Side-chain changes in an antibody against a clostridial Spo0A domain protein

The target is the sporulation initiation factor Spo0A C-terminal domain-containing protein from Clostridia.

Target sequence: MLHKPVFDSSEIHTLLTLLGADLHYIGYRYTEYALLLMKEDEECIHSVTKCLYPEIAKQYQTSCNSVERNIRTLSQVAWRSEPRLLQKLAGHRLDRRPTSSQFLAILFAYLSSSGNLKI

Starting antibody Fv, with heavy (HC) and light (LC) chains each numbered sequentially: VH: EVQLVQSGAEVKKPGESLKISCKGSGYSFADSFVGWVRQMPGKGLEWMGDILSGLNLITYSEKFKVQVTISADKSISTAYLQWSSLKASDTAMYYCARIGSQDGSSSVYSFDYWGQGTLVTVSS VL: DIVMTQTPLSLSVTPGQPASISCRSSQSVSDDVTPGALHWYLQKPGQSPQLLIYKVSNRASGVPDRFSGSGSGTDFTLKISRVEAEDVGVYYCSQLYSIPYTFGQGTKVEIK

Folding the sequences together gives this model.
């Protein structure tokens, strides 16, 4: 409990919008739900395939492969639309588009730090 | 019509605090980074850091991260640069600049619009 | 850190003659998503810097077509086809590819 982040859906929406995402992407809601799960359950931070994607798949009545694919699509949107912002959020250069799990990790780390990134 | 207007020149003594401002207009202030650039007398340009006020996302140059504080108030479209204890070596011209793209591209940013500068003089 | 090296550091030009300024980066300022994060600025006497060229070769708004930029890899050039009196000042290149963002040391252009 010493590290529990305090961000909410409003902050997630602001972040995703600035990255060029909108509600027409199915992965938008998957990403939002993923970040909220990671906030509440530390195990999901470390075990994307065993914890995070199965819980999202259950919530939205879909498959883990579909969850991963749609979050990956959102990472592609962010990479193409705002690659410089995404690298600033990561705190280091990104040589290539992040994987869906790397994308989630970047967003979660930013949201958990309350948006004060230093290089 | 993009404009960045900075607060006026300052004359200070070592150990005093100072907060200078940069007000942006003619664009969506919260959606663009505002950077701070130092120019010491007779010297070149140094990036100090920047802020994206929409996310309160602040990046500092390693050289400046313990010496200044960067902040913003997006409700009045204003970025700030602040010292808690000035040194004589802080005497310089300080510019704010928008970090953005004139062609609307987000893949490559430049310092595309600059404030007029704030001269800070620190002497005993 | 990416070091930006300009040559020459000073240039004295007869009005109407061409001028050329070189900027070399210590490593690439380009990749598959960041095509040439190399920019040029002019700081006229007593003024703020102003953007001249962004993304290697694109002229900023209001910049005359006598200014052109070129280059690739680590070697970049700013050219002025015919120098005018209003072109006097210090020219800087910069990279916004990798933090920390860095500038060249500047090239002072004067009319002789």
């Amino acid at each position: 409990m010493l590290h529990k982040p305090v961000f909410d859906s409003s902050e997630i929406h602001t972040l995703l919008t600035l990255l060029g995402a909108d509600l027409h992407y199915i992965g938008y809601r998957y990403t939002e739900y993923a970040l909220l799960l990671m906030k509440e359950d530390e195990e999901c931070i470390h075990s994307v395939t065993k914890c995070l994607y199965p819980e999202i798949a259950k919530q939205y009545q879909t498959s883990c492969n579909s969850v991963e694919r749609n979050i990956r699509t959102l990472s592609q949107v962010a990479w193409r639309s705002e690659p410089r912002l995404l690298q600033k959020l990561a705190g280091h250069r990104l040589d290539r588009r992040p994987t869906s799990s790397q994308f989630l990790a970047i967003l979660f780390a930013y949201l958990s730090s309350s948006g004060n990134l230093k290089i | 019509e993009v404009q960045l207007v900075q607060s006026g020149a300052e004359v200070k003594k070592p150990g005093e605090s100072l907060k200078i401002s940069c007000k942006g207009s003619g664009y969506s202030f919260a959606d663009s980074f505002v950077g701070w650039v130092r120019q010491m007398p007779g010297k070149g340009l140094e990036w100090m850091g920047d802020i994206l006020s929409g996310l309160n996302l602040i990046t500092y140059s390693e050289k400046f991260k313990v010496q200044v504080t960067i902040s913003a108030d997006k409700s009045i479209s204003t970025a700030y640069l602040q010292w808690s204890s000035l040194k004589a070596s802080d005497t310089a011209m300080y510019y704010c600049a928008r970090i953005g793209s004139q062609d609307g591209s987000s893949s490559v940013y430049s310092f595309d619009y600059w404030g007029q500068g704030t001269l800070v003089t620190v002497s005993s | 850190d990416i070091v930006m090296t300009q040559t020459p550091l000073s240039l004295s030009v007869t009005p109407g003659q061409p001028a050329s300024i070189s900027c070399r980066s210590s490593q690439s300022v380009s990749d598959d998503v960041t095509p040439g994060a190399l920019h040029w600025y002019l700081q006229k006497p007593g003024q703020s810097p102003q953007l001249l060229i962004y993304k290697v070769s694109n002229r900023a708004s209001g910049v005359p077509d006598r200014f052109s930029g070129s280059g690739s890899g680590t070697d970049f050039t700013l050219k002025i086809s015919r120098v005018e009196a209003e072109d006097v000042g210090v020219y800087y290149c910069s990279q916004l590819y990798s933090i920390p963002y860095t500038f060249g040391q500047g090239t002072k252009v004067e009319i002789k």

All structures and outcomes below are computed predictions that have not been checked by experiment.

The first mutant of the starting design, our initial reference, is HC F33N/Y109F. In CDR-H1, F33 rests against target L85 and K88, while Y109 in CDR-H3 hydrogen-bonds to target E82 and touches R84. The pair is expected to reduce affinity. No reliable pose emerges, so the loss of either the F33 ring or the Y109 hydroxyl could be responsible.

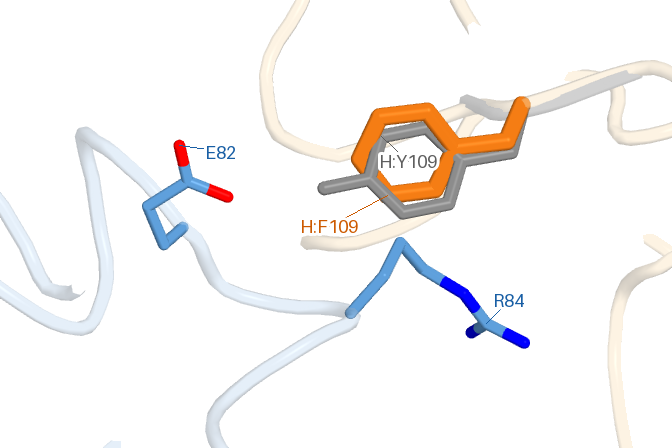
HC Y109F is overlaid on the reference pose, with the old side chain gray, the new one orange, and target E82 and R84 blue. These views use one predicted model apiece and draw its polar contacts as dashes; the text goes by what most predictions agree on, which may be fewer bonds.

Next, HC I58V is combined with LC L96N. I58 in CDR-H2 grazes target L117 and K118, and L96 in CDR-L3 makes a backbone hydrogen bond to target R84. The modelled interaction gets weaker. The antibody's placement is uncertain, and the effects of the two changes cannot be separated.

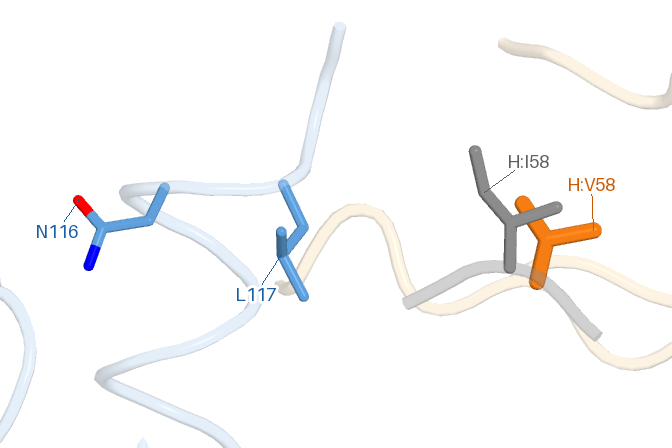
HC I58V is shown with target N116 and L117.

HC F33Y adds a hydroxyl to the ring that lies on target L85 and K88. This is computed to be unfavorable. There is no dependable structure to inspect, but a polar group may be hard to accommodate beside leucine and the hydrocarbon stem of lysine.

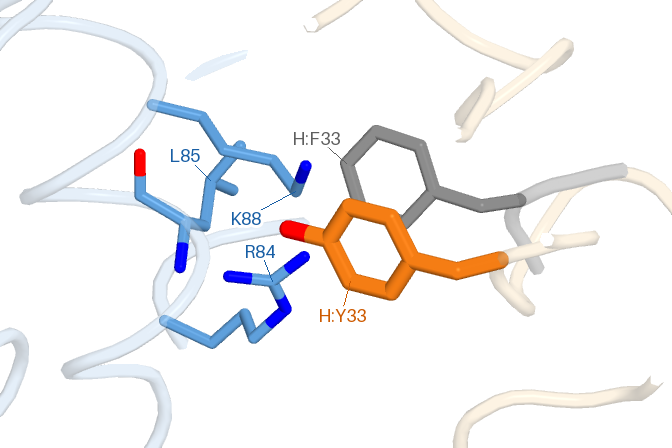
HC F33Y is shown with target R84, L85 and K88.

HC G54A adds a methyl group in CDR-H2, where glycine only brushes target T14 and L18. The change is predicted to be beneficial, and this mutant becomes the reference. Alanine touches the same residues just as lightly, and the backbone bond from LC L96 to target R84 disappears. Contacts therefore do not explain the gain; alanine may steady the loop, since it allows fewer backbone conformations than glycine.

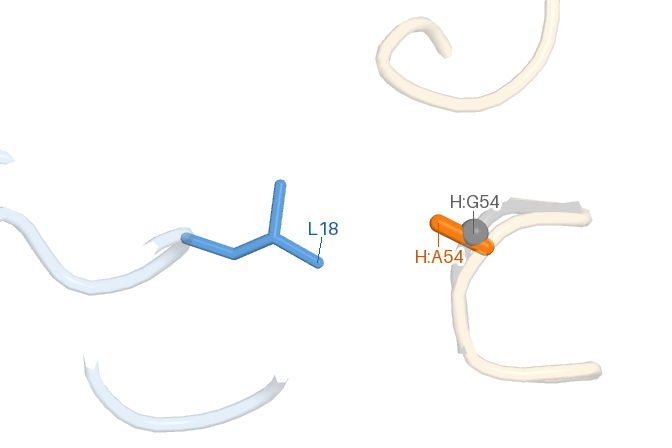
HC G54A appears beside target L18.

In the same loop, HC L57Y replaces a leucine nestled against target L89 and Y110. Affinity is expected to fall sharply. The complex cannot be modelled with confidence, perhaps because a long, rigid ring does not fit the hydrophobic space that leucine occupies.

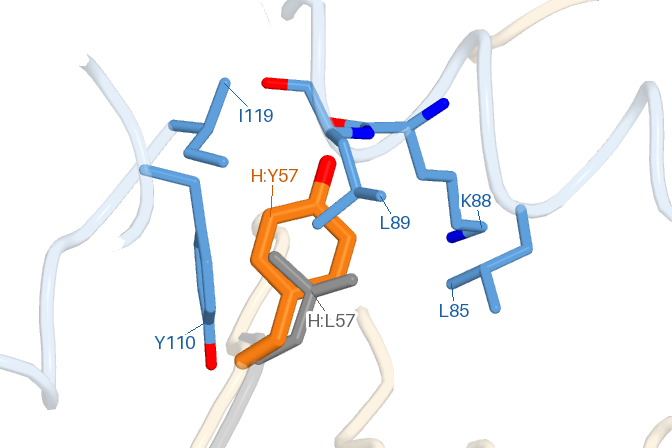
HC L57Y is overlaid on the reference pose among target L85, K88, L89, Y110 and I119.

HC F33Y is now made in the G54A background, where the phenylalanine still contacts target L85 and K88. It is predicted to be deleterious here too. Tyrosine keeps the K88 contact but leaves L85, while LC Y97 gains a backbone hydrogen bond to target R93. The agreement between backgrounds suggests that the extra hydroxyl suits this site poorly.

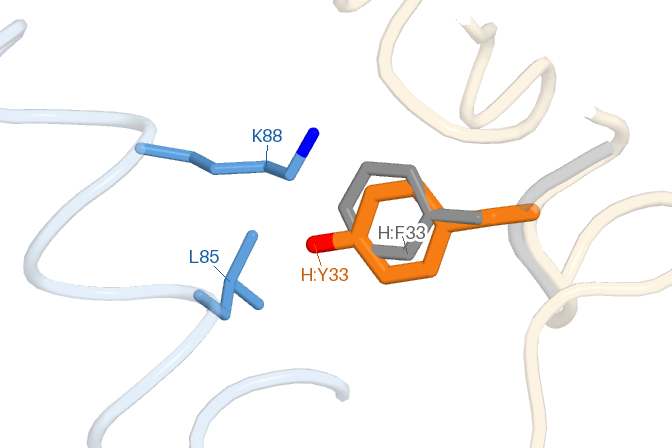
HC F33Y is drawn with target L85 and K88.

HC S106Q lengthens a CDR-H3 residue that touches and hydrogen-bonds to target E82. The predicted effect is neutral, so the reference stands. Glutamine lies against target S81 and E82 without the hydrogen bond, and LC T34 loses its hold on target R84. The broader contact may roughly offset these losses.

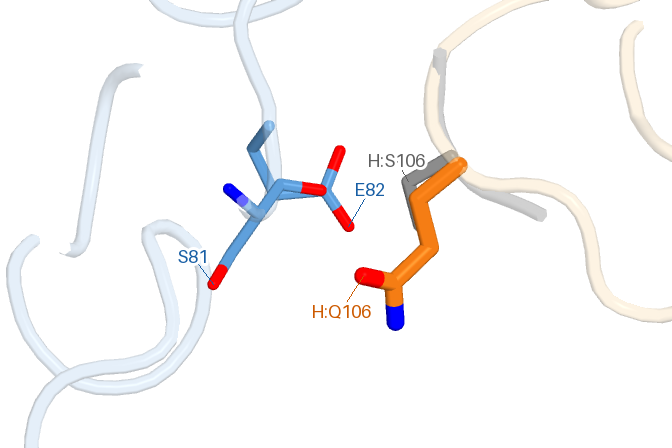
HC S106Q is shown with target S81 and E82.

LC L96H puts histidine in place of a leucine that now only skims target R84. The change is computed to be unfavorable. The backbone bond to R84 returns, but LC I99 comes away from target K88. A polar ring may disturb the packing of CDR-L3 by more than the restored bond is worth.

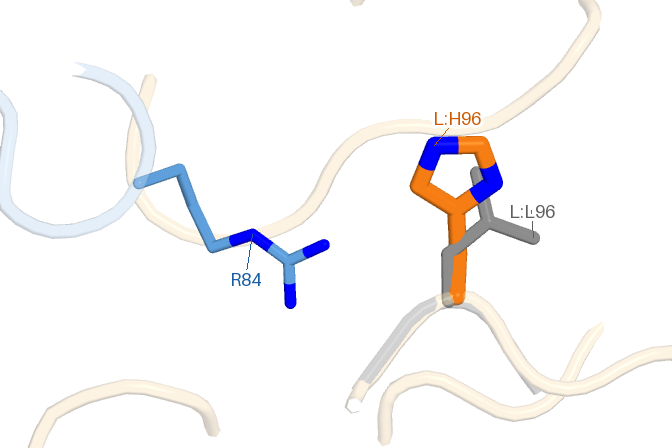
LC L96H appears beside target R84.

HC F33P/Y109F alters both the ring lying on target L85 and K88 and the tyrosine that bonds to target E82 and touches R84. The modelled interaction gets much weaker, and no trustworthy pose is found. Proline removes the aromatic surface and may distort CDR-H1. The earlier F33N pair also contained Y109F and lost less, which hints at proline, although the backgrounds differ.

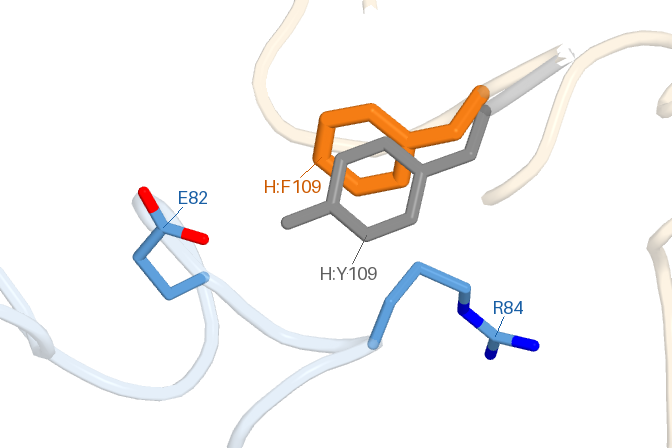
HC Y109F is superimposed on the reference pose near target E82 and R84.

HC S101K changes a CDR-H3 serine that has no lasting contact with the target. It is expected to enhance affinity and joins G54A in the reference. Lysine forms a salt bridge with target E82 and a hydrogen bond to the backbone of S81, while HC S107 settles against target P83. Its length and positive charge probably let it engage partners that serine cannot reach.

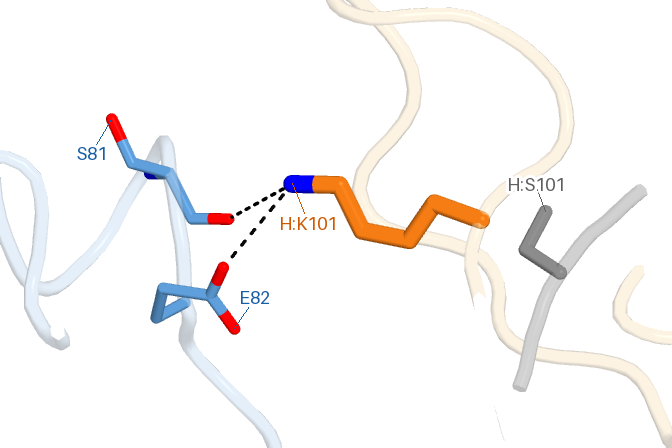
HC S101K is drawn with target S81 and E82.

HC D50Q removes the charge from a CDR-H2 aspartate that forms a salt bridge with target K88. The change is predicted to be strongly deleterious. The mutant has no well-defined placement, but the likely cause is the lost charge pairing, which a neutral amide cannot supply.

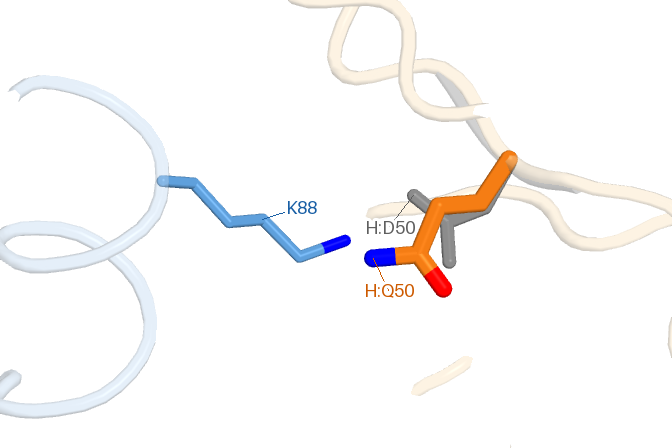
HC D50Q is overlaid on the reference pose beside target K88.

Nearby, HC L52W enlarges a leucine that sits on target L85. The result is computed to be highly unfavorable. Yet tryptophan reaches target L18 as well as L85, and LC V33, Y97 and Y101 gain contacts with target R80, R84 and K88, respectively. These additions do not explain the loss. The bulky ring may force a poorer overall fit even as more residues touch.

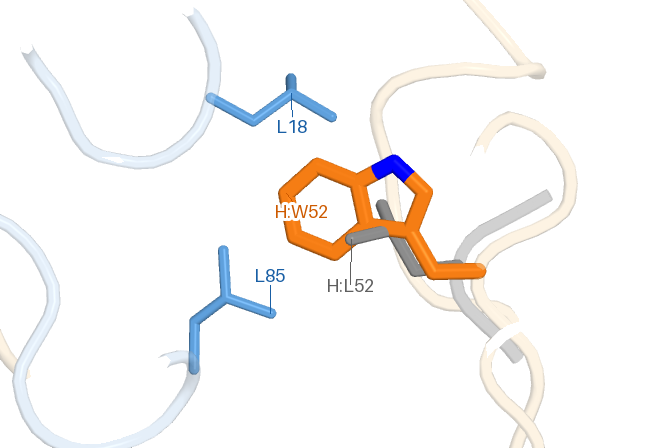
HC L52W is shown with target L18 and L85.

HC D50W/Y109Q replaces the salt-bridge partner of target K88 together with the tyrosine that meets target E82 and R84. A large reduction in affinity is expected. The pose is unresolved, and neither change is isolated, though the D50Q result suggests that losing the aspartate could be enough.

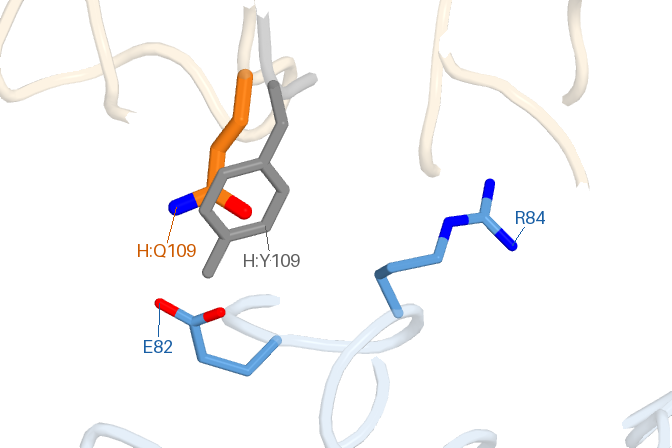
HC Y109Q is superimposed on the reference pose with target E82 and R84.

HC I58V/G104P changes residues in CDR-H2 and CDR-H3, neither of which touches the target consistently. The modelled interaction gets stronger, and both changes pass into the reference. The new residues make no steady contact either, while HC T59 loses its hydrogen bond to target K88 and HC Y109 its packing against target R84. The benefit is presumably indirect. Proline could stiffen CDR-H3 in a useful shape, but neither change is tested alone.

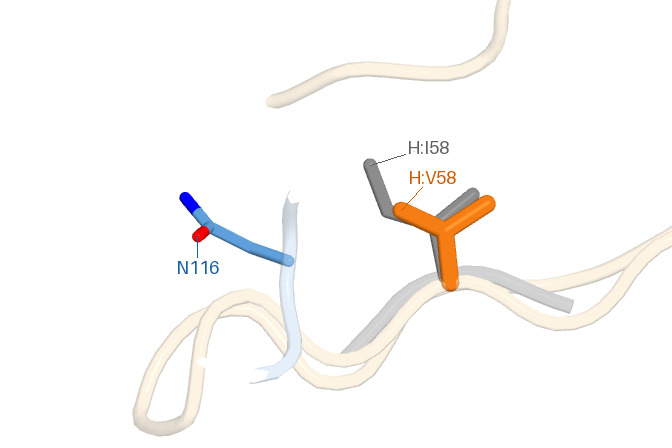
HC I58V appears with target N116.

The next mutant pairs HC Y109F with LC S98D. The tyrosine hydrogen-bonds to target E82, and the CDR-L3 serine lightly touches target R93. Together they are predicted to be neutral and are not kept. Phenylalanine gives up the E82 bond and leans on target R84, aspartate forms a salt bridge with R93, and LC Y97 also packs against R93. Gains and losses may cancel, or both may be small.

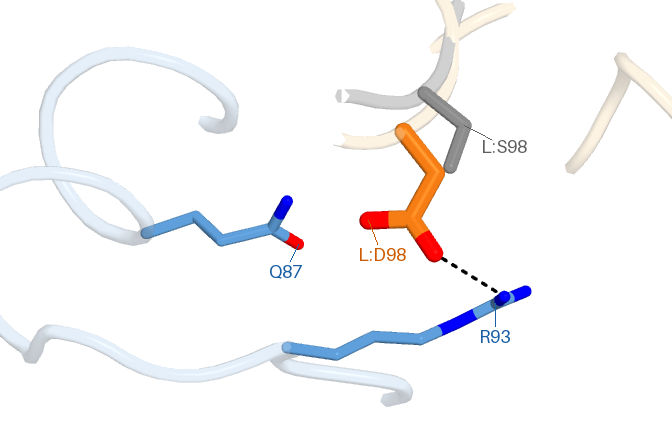
LC S98D is shown with target Q87 and R93.

LC Y97S/I99L alters CDR-L3, where Y97 makes a backbone hydrogen bond to target R84 and also bonds to R93, and I99 contacts target K88. Computed affinity is about the same, leaving the reference in place. Serine keeps the backbone bond but not the one to R93, leucine touches target Q87 and K88, and HC F33 regains contact with target L85. The tyrosine side chain may be dispensable, or the added packing may compensate.

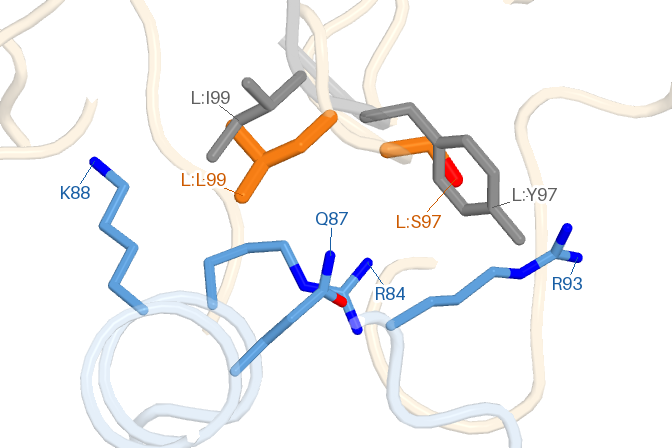
LC Y97S/I99L is drawn with target R84, Q87, K88 and R93.

HC D31S shortens a CDR-H1 aspartate that lies against target L18. The change is predicted to be neutral and is not adopted. Serine scarcely reaches L18, and target R84 loses its salt bridge with LC D31 and its hydrogen bond with LC T34. An aspartate probably gains little from touching leucine, though why the R84 losses cost so little is unclear.

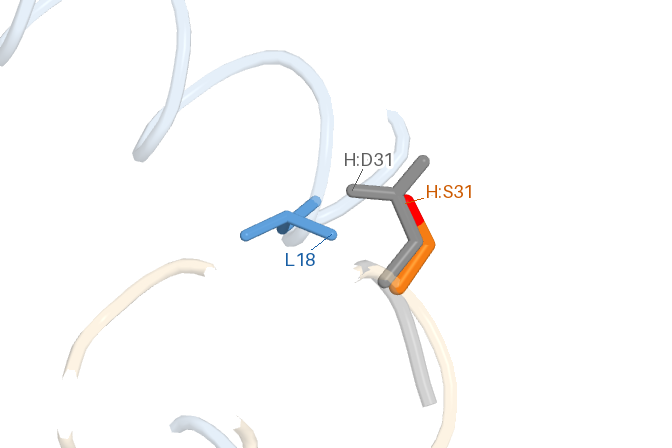
HC D31S appears beside target L18.

The best design overall carries HC G54A/I58V/S101K/G104P. It is predicted to bind much more favorably than the start, with moderate confidence in the modelled interface.

Final sequence: VH: EVQLVQSGAEVKKPGESLKISCKGSGYSFADSFVGWVRQMPGKGLEWMGDILSALNLVTYSEKFKVQVTISADKSISTAYLQWSSLKASDTAMYYCARIGKQDPSSSVYSFDYWGQGTLVTVSS VL: DIVMTQTPLSLSVTPGQPASISCRSSQSVSDDVTPGALHWYLQKPGQSPQLLIYKVSNRASGVPDRFSGSGSGTDFTLKISRVEAEDVGVYYCSQLYSIPYTFGQGTKVEIK

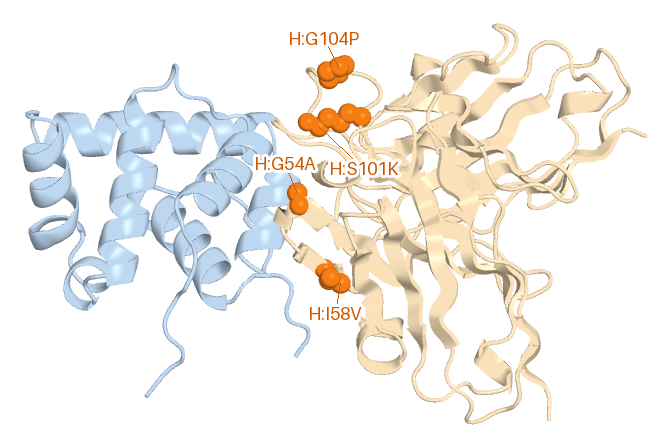
The whole final complex shows the target in pale blue and the antibody in pale orange, with side chains that differ from the start as orange spheres.

Against this target, the predictions favor hydrophobic side chains of moderate size flanked by matched charges. HC L52, L55 and L57 cover the helical surface formed by target L15, L18, L85, L89 and Y110. Target K88 is best met by the acidic HC D50 and the plain aromatic ring of HC F33, and target S81 and E82 by a long, positive side chain at HC 101. Alanine at HC 54 and the HC V58/P104 pair are also favored, possibly for their effect on loop shape.

HC Y109 bonds to target E82, LC V33 covers target W79 and P83, and LC D31, T34 and Y97 surround target R84, although several of these polar contacts can be traded for others at little predicted cost. The predictions argue most strongly against removing the charge at HC 50 or placing large aromatics at HC 52 and 57. They also disfavor tyrosine at HC 33 and histidine at LC 96.